Substitutions in a minibinder against a Group 1 truncated hemoglobin

Target, a Group 1 truncated hemoglobin from Rhodobacterales: MQPLVSRPARSAERHSHDHRQQSEQERFIMNSIAQPSRNLSIFDKYGGIRILRHVIMDYYDRVLDSDVIGHFFEDTDMVKLIDHQTKFFTMVLGGPAHFSDARLASAHKHMRLSHVEFDEAVLLLNETLADAHFAQDDQNTVIAAIEARRRILVA

Starting minibinder, 67 residues: MKLTKEEAIEVIAKRVKKQSKEKGINLKEKTEDQLIEIAEVYGAGDESDYVFDDSEYLEIIEIAKKL

Co-folded model of the target and the binder:
Amino acid sequence: MQPLVSRPARSAERHSHDHRQQSEQERFIMNSIAQPSRNLSIFDKYGGIRILRHVIMDYYDRVLDSDVIGHFFEDTDMVKLIDHQTKFFTMVLGGPAHFSDARLASAHKHMRLSHVEFDEAVLLLNETLADAHFAQDDQNTVIAAIEARRRILVA
Amino acid sequence: MKLTKEEAIEVIAKRVKKQSKEKGINLKEKTEDQLIEIAEVYGAGDESDYVFDDSEYLEIIEIAKKL
């Protein structure tokens, strides 16, 4: 299901960090200043897709190091995984993305997480969000959205 | 459900056009980095499983400009 393999794309993800960081800062500033204090999704509040990708990279660094769940990812193409997960979390954080439950179920039907393994994944996500300075209420919102999908992800 | 990469590019380009028009975004006034980010954000969804590089995102933008 997940493709294996190879090496990260060399510079696509890292290259342009100055320009991409500037663009994200401009979007964040515009959302903070131009919008009344409502309508910000968590996605926009924390800097959009470029910041989110960094958060997701940090999360999977922790996942890969976990004795509980790291084994699922030993042969995973991490570039593809990070790209797909960043896009999925765009939806979770309230950004402009939609992933159906059927799509999630299909992507995970060969991965058999136990409840203990799912709990570990959630713990690491919460730690990552905390270290990325998400407000506690925002952490709780993201975690609740992931918990709502437990039945899709646990065998 | 299983789009080819070329079909996914076209679907995403249509979404970029629709969303930029709705939000009042003038794609012709954006830098390349801004355009790549716009295409990347609107490429997030069930119909876009492919990893795109920067040149492919710019291709998406060029298609969207012509729609």

The site combined a helical surface of the target with its loop from P96 to S100. On the binder's second helix, V41 rested against target F43, I49 and P96, Y42 against P96, and E40 against I49. In the following binder loop, D46 hydrogen-bonded to target H98 and S100, D49 paired with target R103, and V51 lay against target K80 and D83. All structures here were computed, and every binding effect is a prediction rather than a measurement.

The D33→P, A44→E design was predicted to engage the target less strongly than the starting binder, which remained the current lead. The backbone of binder D33 had hydrogen-bonded to target R50, and binder A44 had rested against target K87. The variant could not be placed reliably. Proline may have disturbed the second helix, or glutamate may have been too large for the alanine's space despite the nearby positive charge.

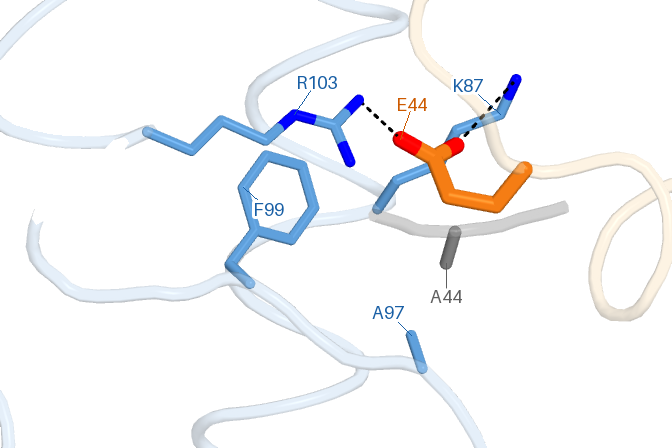
Binder A44→E near target K87, A97, F99 and R103, with the old side chain gray, the new one orange and target residues blue. These views use one predicted model apiece and draw its polar contacts as dashes; the text goes by what most predictions agree on, which may be fewer bonds.

For this binder, A8→S with I36→T helped predicted binding, and the design became the current lead. Position 8, in the first helix, made no lasting target contact either way, while T36, in the second, newly grazed target R50. The binder also shifted: its Q19 hydrogen-bonded to the backbone of target P96, its A44 met target A97, and its K2 approached the like-charged target K80. The gain may have come from this repositioning.

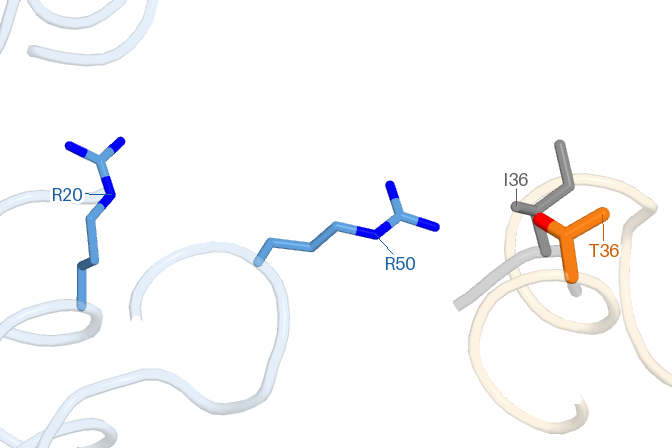
Binder I36→T with target R20 and R50.

With S48→P and Y57→F, the target was expected to be held far more weakly than by the current lead. Binder S48 had brushed target H84 and K87, and Y57, in the binder's third helix, had hydrogen-bonded to K87. No dependable complex emerged. Phenylalanine lacks the tyrosine hydroxyl and proline restricts a loop's backbone, so either could have been responsible.

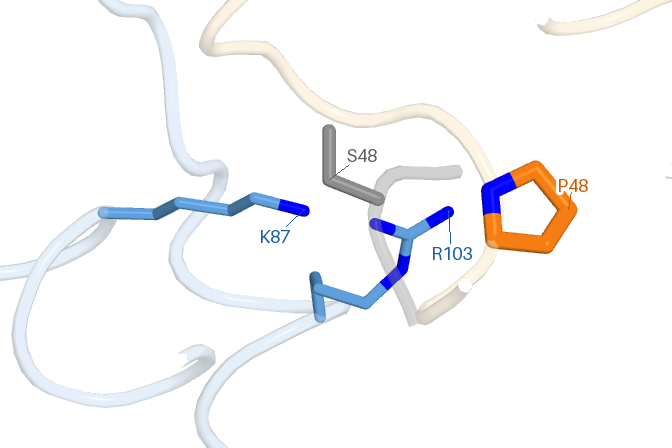
Binder S48→P with target K87 and R103.

The V41→A, D46→E design engaged the target far less strongly in the model than the current lead did, and its placement was uncertain. Binder V41 had covered target F43, I49 and P96. Binder D46 had made a backbone-to-backbone hydrogen bond with target H98, bonded to both the backbone and side chain of S100, and leaned on R103. Glutamate keeps the charge but carries it one carbon farther out, which may have spoiled that geometry. This design alone could not separate the two substitutions.

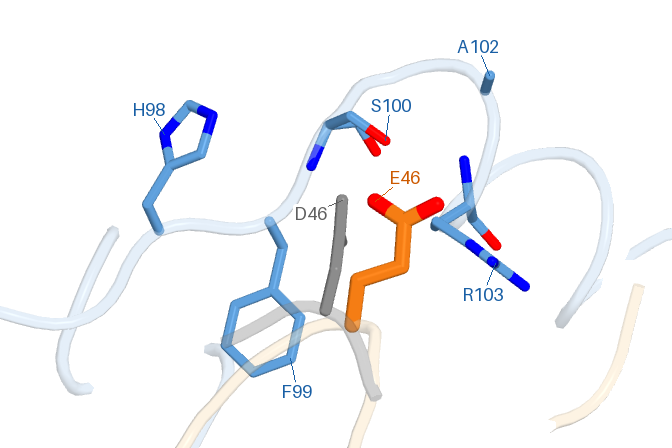
Binder D46→E laid onto the earlier design's pose, with target H98, F99, S100 and R103.

V41→I with Y50→N greatly hindered predicted binding. Binder V41 had sat among target F43, I49 and P96, while Y50, in the binder loop, had only skimmed target D83, H84 and K87. The variant had no clear bound arrangement. Isoleucine may have crowded the hydrophobic patch, or the loop may have needed the tyrosine ring to keep its shape.

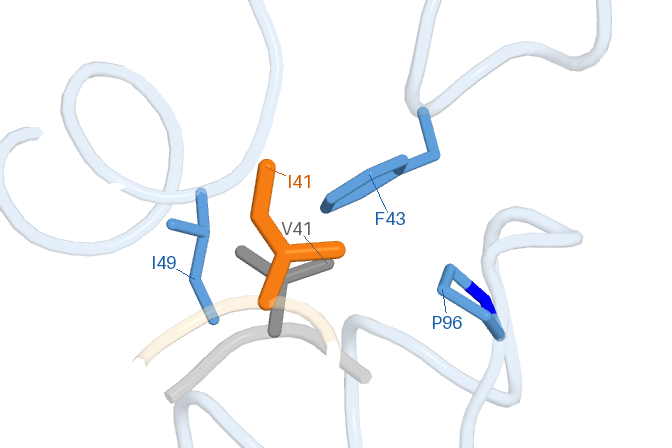
Binder V41→I with target F43, I49 and P96.

Adopting E47→D and S48→G was predicted to loosen the hold on the target greatly. Binder E47 had formed a salt bridge with target R103, which the shorter aspartate scarcely reached. Glycine gave up the serine's light contact with target H84 and K87, and binder Q19 lost its hydrogen bond to target P96. A shorter reach and a more flexible loop were both plausible causes.

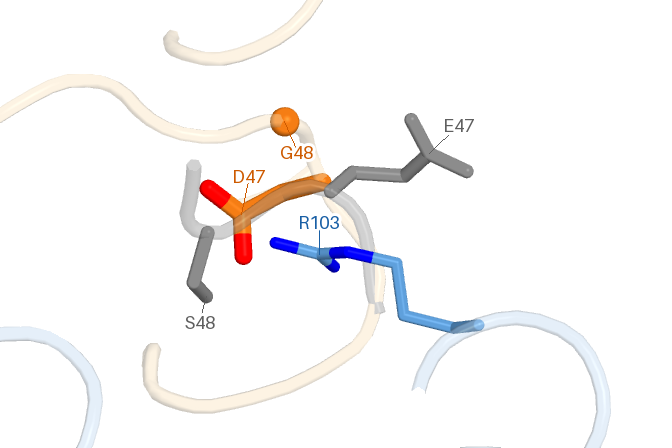
Binder E47→D and S48→G near target R103, with the old binder laid onto the new pose.

The D46→I, V51→K design was computed to bind far less strongly than the current lead, and it found no reliable position. Isoleucine has no side-chain oxygen to accept the hydrogen bonds that binder D46 had received from target S100. Binder V51 had lain against target K80 and D83, where a lysine might have been repelled by K80 even with the acid nearby.

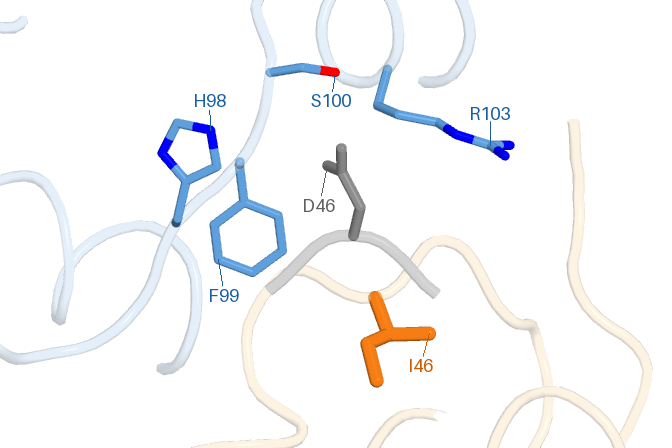
Binder D46→I laid onto the earlier design's pose, with target H98, F99, S100 and R103.

For this binder, K23→R with V41→A helped modelled binding, and both were carried into the current lead. Binder K23, in the first helix, had made no steady contact, whereas arginine reached target P96. A41 kept target I49 but no longer met F43 or P96. Elsewhere, binder T36 gained a hydrogen bond to target R50, and the backbone of binder D46 gained one to target R103. Binder K2 was no longer close to target K80, although binder E47 lost its salt bridge to R103. The smaller alanine may have let the helix settle differently. Its tolerance here also pointed to D46→E as the likelier problem in the earlier pairing.

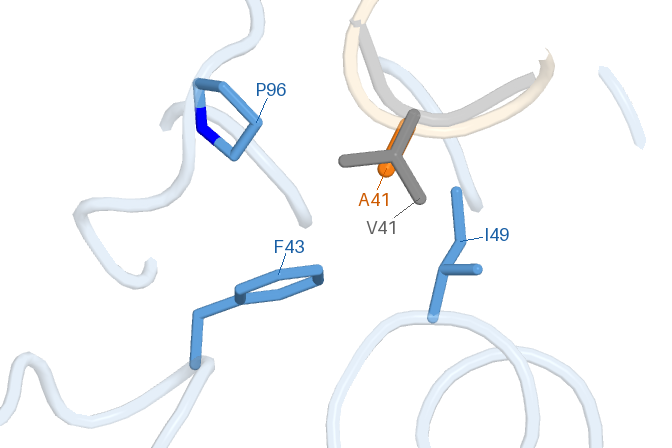
Binder V41→A with target F43, I49 and P96.

With Q19→L and A41→F, the predicted hold on the target became far weaker than the current lead's. Binder Q19 had been resting on target P96 and binder A41 on target I49, and the new contacts could not be assigned with confidence. A phenyl ring suits a hydrophobic patch chemically but may have been too bulky for this one. Leucine also removed a polar group from beside the target loop.

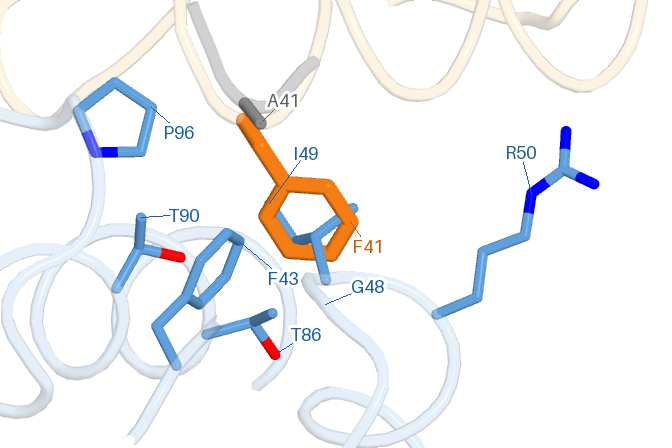
Binder A41→F laid onto the earlier design's pose, with target residues including F43, I49, T90 and P96.

The R23→L, D46→I design was predicted to engage the target far less strongly than the current lead did. It replaced the binder arginine that lay on target P96 and the aspartate that joined target H98, S100 and R103, and no convincing complex formed. A branched hydrocarbon at position 46 probably left the target loop's polar groups without a partner, though leucine's shorter reach may have contributed.

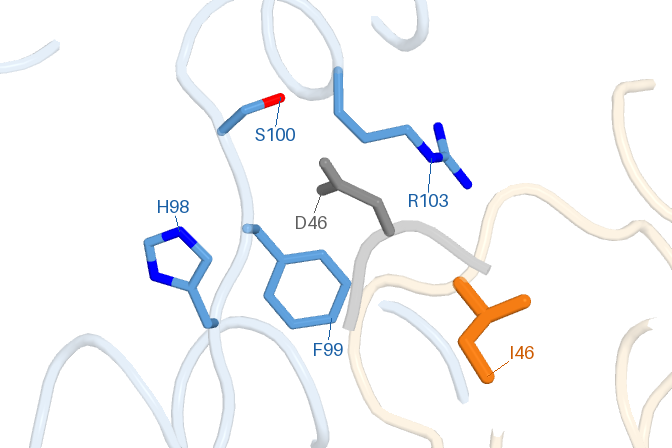
Binder D46→I beside target H98, F99, S100 and R103, with the variant superimposed on the earlier pose.

Q19→K with D46→S severely hindered computed binding. Neither the contact of binder Q19 with target P96 nor the bonds around binder D46 could be followed into the poorly defined variant complex. Serine can hydrogen-bond, but it is shorter than aspartate and uncharged, so polarity alone may not have sufficed beside target S100 and R103. Lysine also added positive charge near an already basic site.

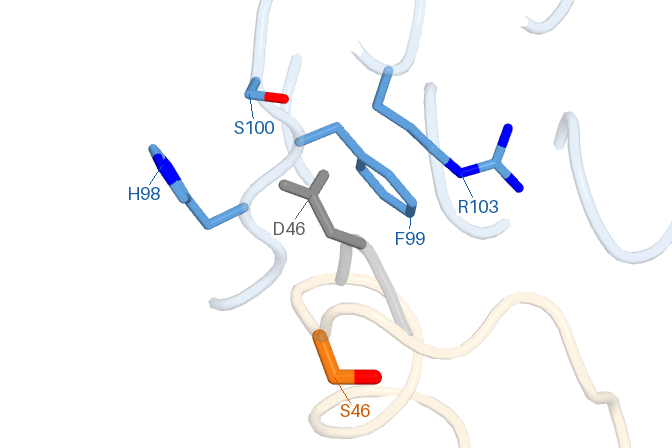
Binder D46→S laid onto the earlier design's pose, with target H98, F99, S100 and R103.

Adopting A41→L and Y42→N was expected to leave the target far more weakly held. These neighbors on the binder's second helix had touched target I49 and P96, respectively, and the variant had no trustworthy placement. Leucine may have overfilled the space beside I49, while asparagine lacked the flat aromatic surface that often suits a proline ring.

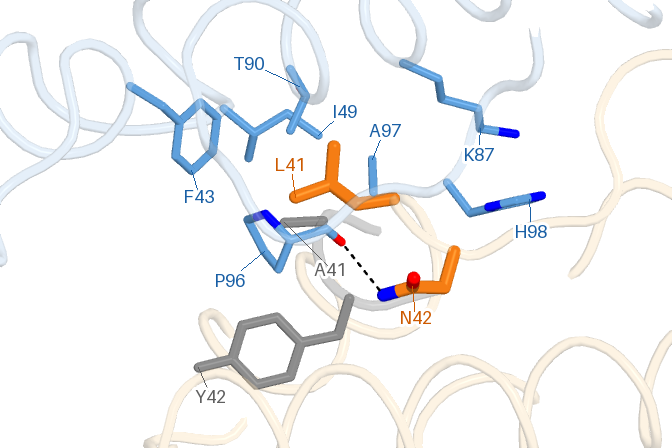
Binder A41→L and Y42→N with target residues including F43, I49, P96 and A97.

The E40→Y, D46→L design bound far less strongly in the model than the current lead did, with no settled position on the target. Binder E40 had lain against target I49 and formed a salt bridge with R53, although it was also near the like-charged D83. Leucine resembles aspartate in shape but could not reproduce the side-chain hydrogen bonds of binder D46 with target S100. Losing these acids probably cost more than any relief of repulsion returned.

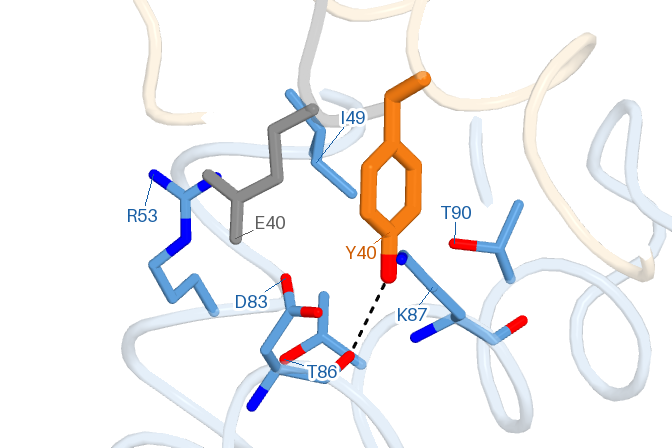
Binder E40→Y with target residues including I49, R53, D83 and K87.

For this binder, Q19→N with S48→N helped predicted binding, and the design became the current lead. Where binder Q19 had rested against target P96, N19 hydrogen-bonded to its backbone. Where binder S48 had only brushed target H84 and K87, N48 lay along K87 and hydrogen-bonded to it. Binder E40 also gained a salt bridge with target R50, while binder D46 lost its backbone bond to target R103. Both amides seemed to suit the distance to their partners, but neither was tested alone.

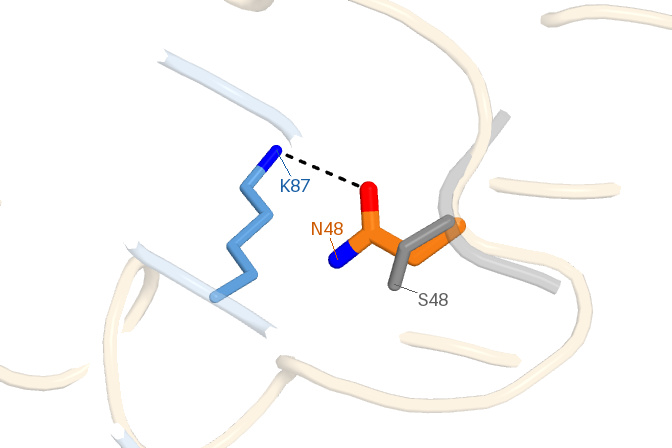
Binder S48→N with target K87.

With I12→K and S20→A, the target was predicted to be held more weakly than by the current lead. Neither position, both in the binder's first helix, made steady target contact before or after. Even so, binder N19 lost its hydrogen bond to target P96 and binder N48 its packing against target K87, while new backbone bonds joined binder D46 to target R103 and N48 to target H84. The effect was presumably indirect, perhaps through the seating of the first helix.

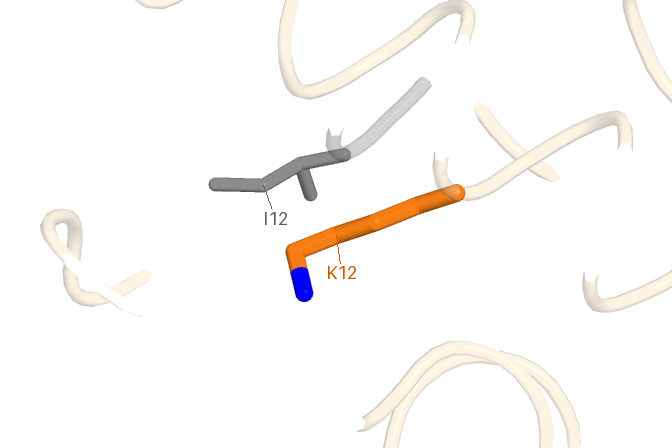
Binder I12→K, with no target residue close enough to be drawn.

The E40→Q, D49→M design was computed to engage the target far less strongly than the current lead did. Binder E40 had formed salt bridges with target R50 and R53, and binder D49 with target R103. Without those charges, the binder could not be positioned reliably. Glutamine nearly preserves glutamate's shape, so lost pairing with the arginines was a likely explanation, though the share of each substitution was unknown.

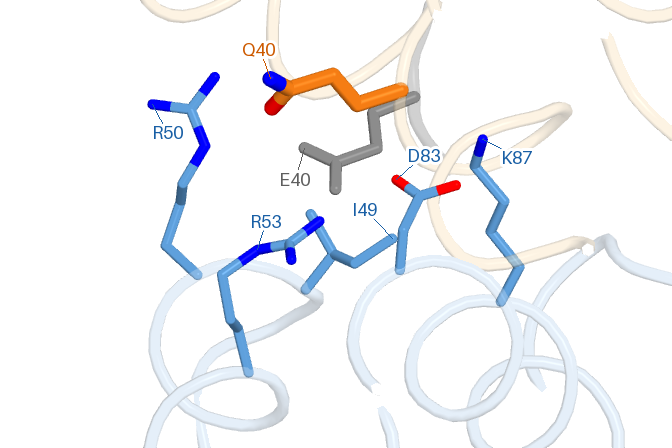
Binder E40→Q laid onto the earlier design's pose, with target I49, R50, R53, D83 and K87.

M1→A with D46→Y greatly hindered modelled binding and left the complex ill-defined. Binder M1 had made no lasting target contact, whereas binder D46 had fitted against target F99 and R103 while bonding to H98 and S100. The tyrosine was therefore the likelier cause, since it put a large neutral ring where a compact acid had been.

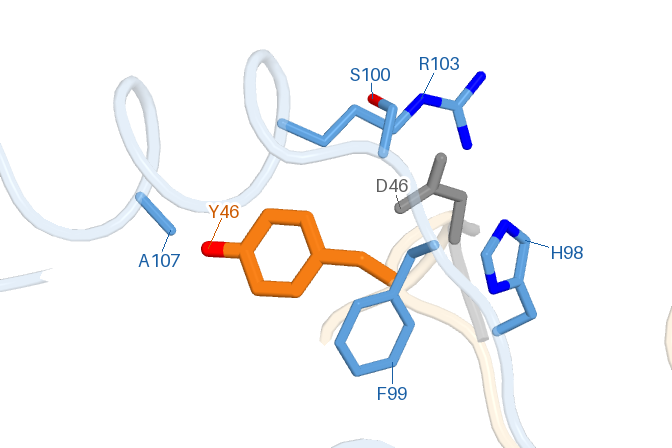
Binder D46→Y with target H98, F99, S100, R103 and A107.

Adopting I25→V and D53→N was predicted to tighten the hold on the target, and this design became the current lead. Both positions lay in binder loops and had no steady target contact in either form. Binder E47 regained its salt bridge with target R103, but the contacts did not explain how the substitutions produced the gain.

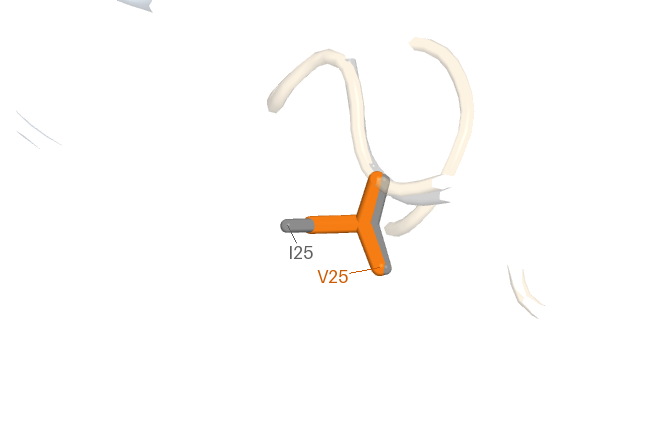
Binder I25→V, with the old binder laid onto the new pose and no target residue close enough to be drawn.

That design was the best overall and was predicted to bind far better than the start. It carried A8→S, Q19→N, K23→R, I25→V, I36→T, V41→A, S48→N and D53→N.

Final minibinder: MKLTKEESIEVIAKRVKKNSKERGVNLKEKTEDQLTEIAEAYGAGDENDYVFNDSEYLEIIEIAKKL

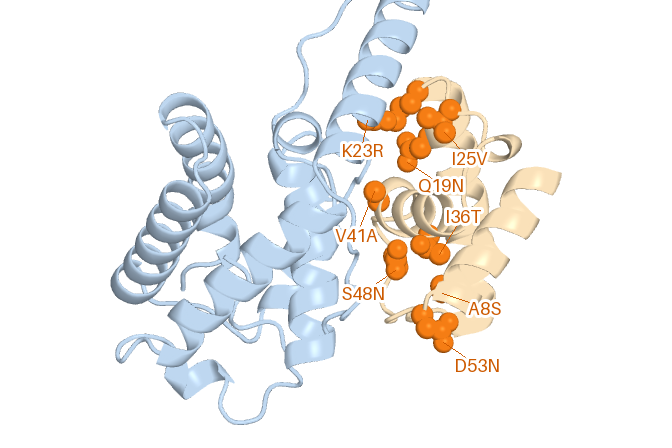
The whole final complex, with the target pale blue, the binder pale orange and side chains that differ from the start as orange spheres.

Overall, the predictions favored an acidic binder loop against target H98, F99, S100 and R103. Aspartate at binder position 46 had the strongest support, since every design replacing it fared far worse, although each carried a second substitution. In the final model, binder E47 and D49 both paired with target R103. Binder A44, N48 and the backbone of Y50 gathered around target K87, and binder V51 lay against target K80 and D83.

Beside target I49, the predictions favored a small residue at binder position 41 and glutamate at 40, although that glutamate's salt bridges were not seen in the final model. Binder E37 rested against target R50 nearby. At target P96, they favored an aromatic ring at binder position 42 and a short amide at 19, while binder R23 ended in a salt bridge with target D44. With the caution that all substitutions came in pairs, the predictions argued against replacing binder D46, going larger than valine at 41, neutralizing or shortening the interface acids, and putting proline or glycine at 48.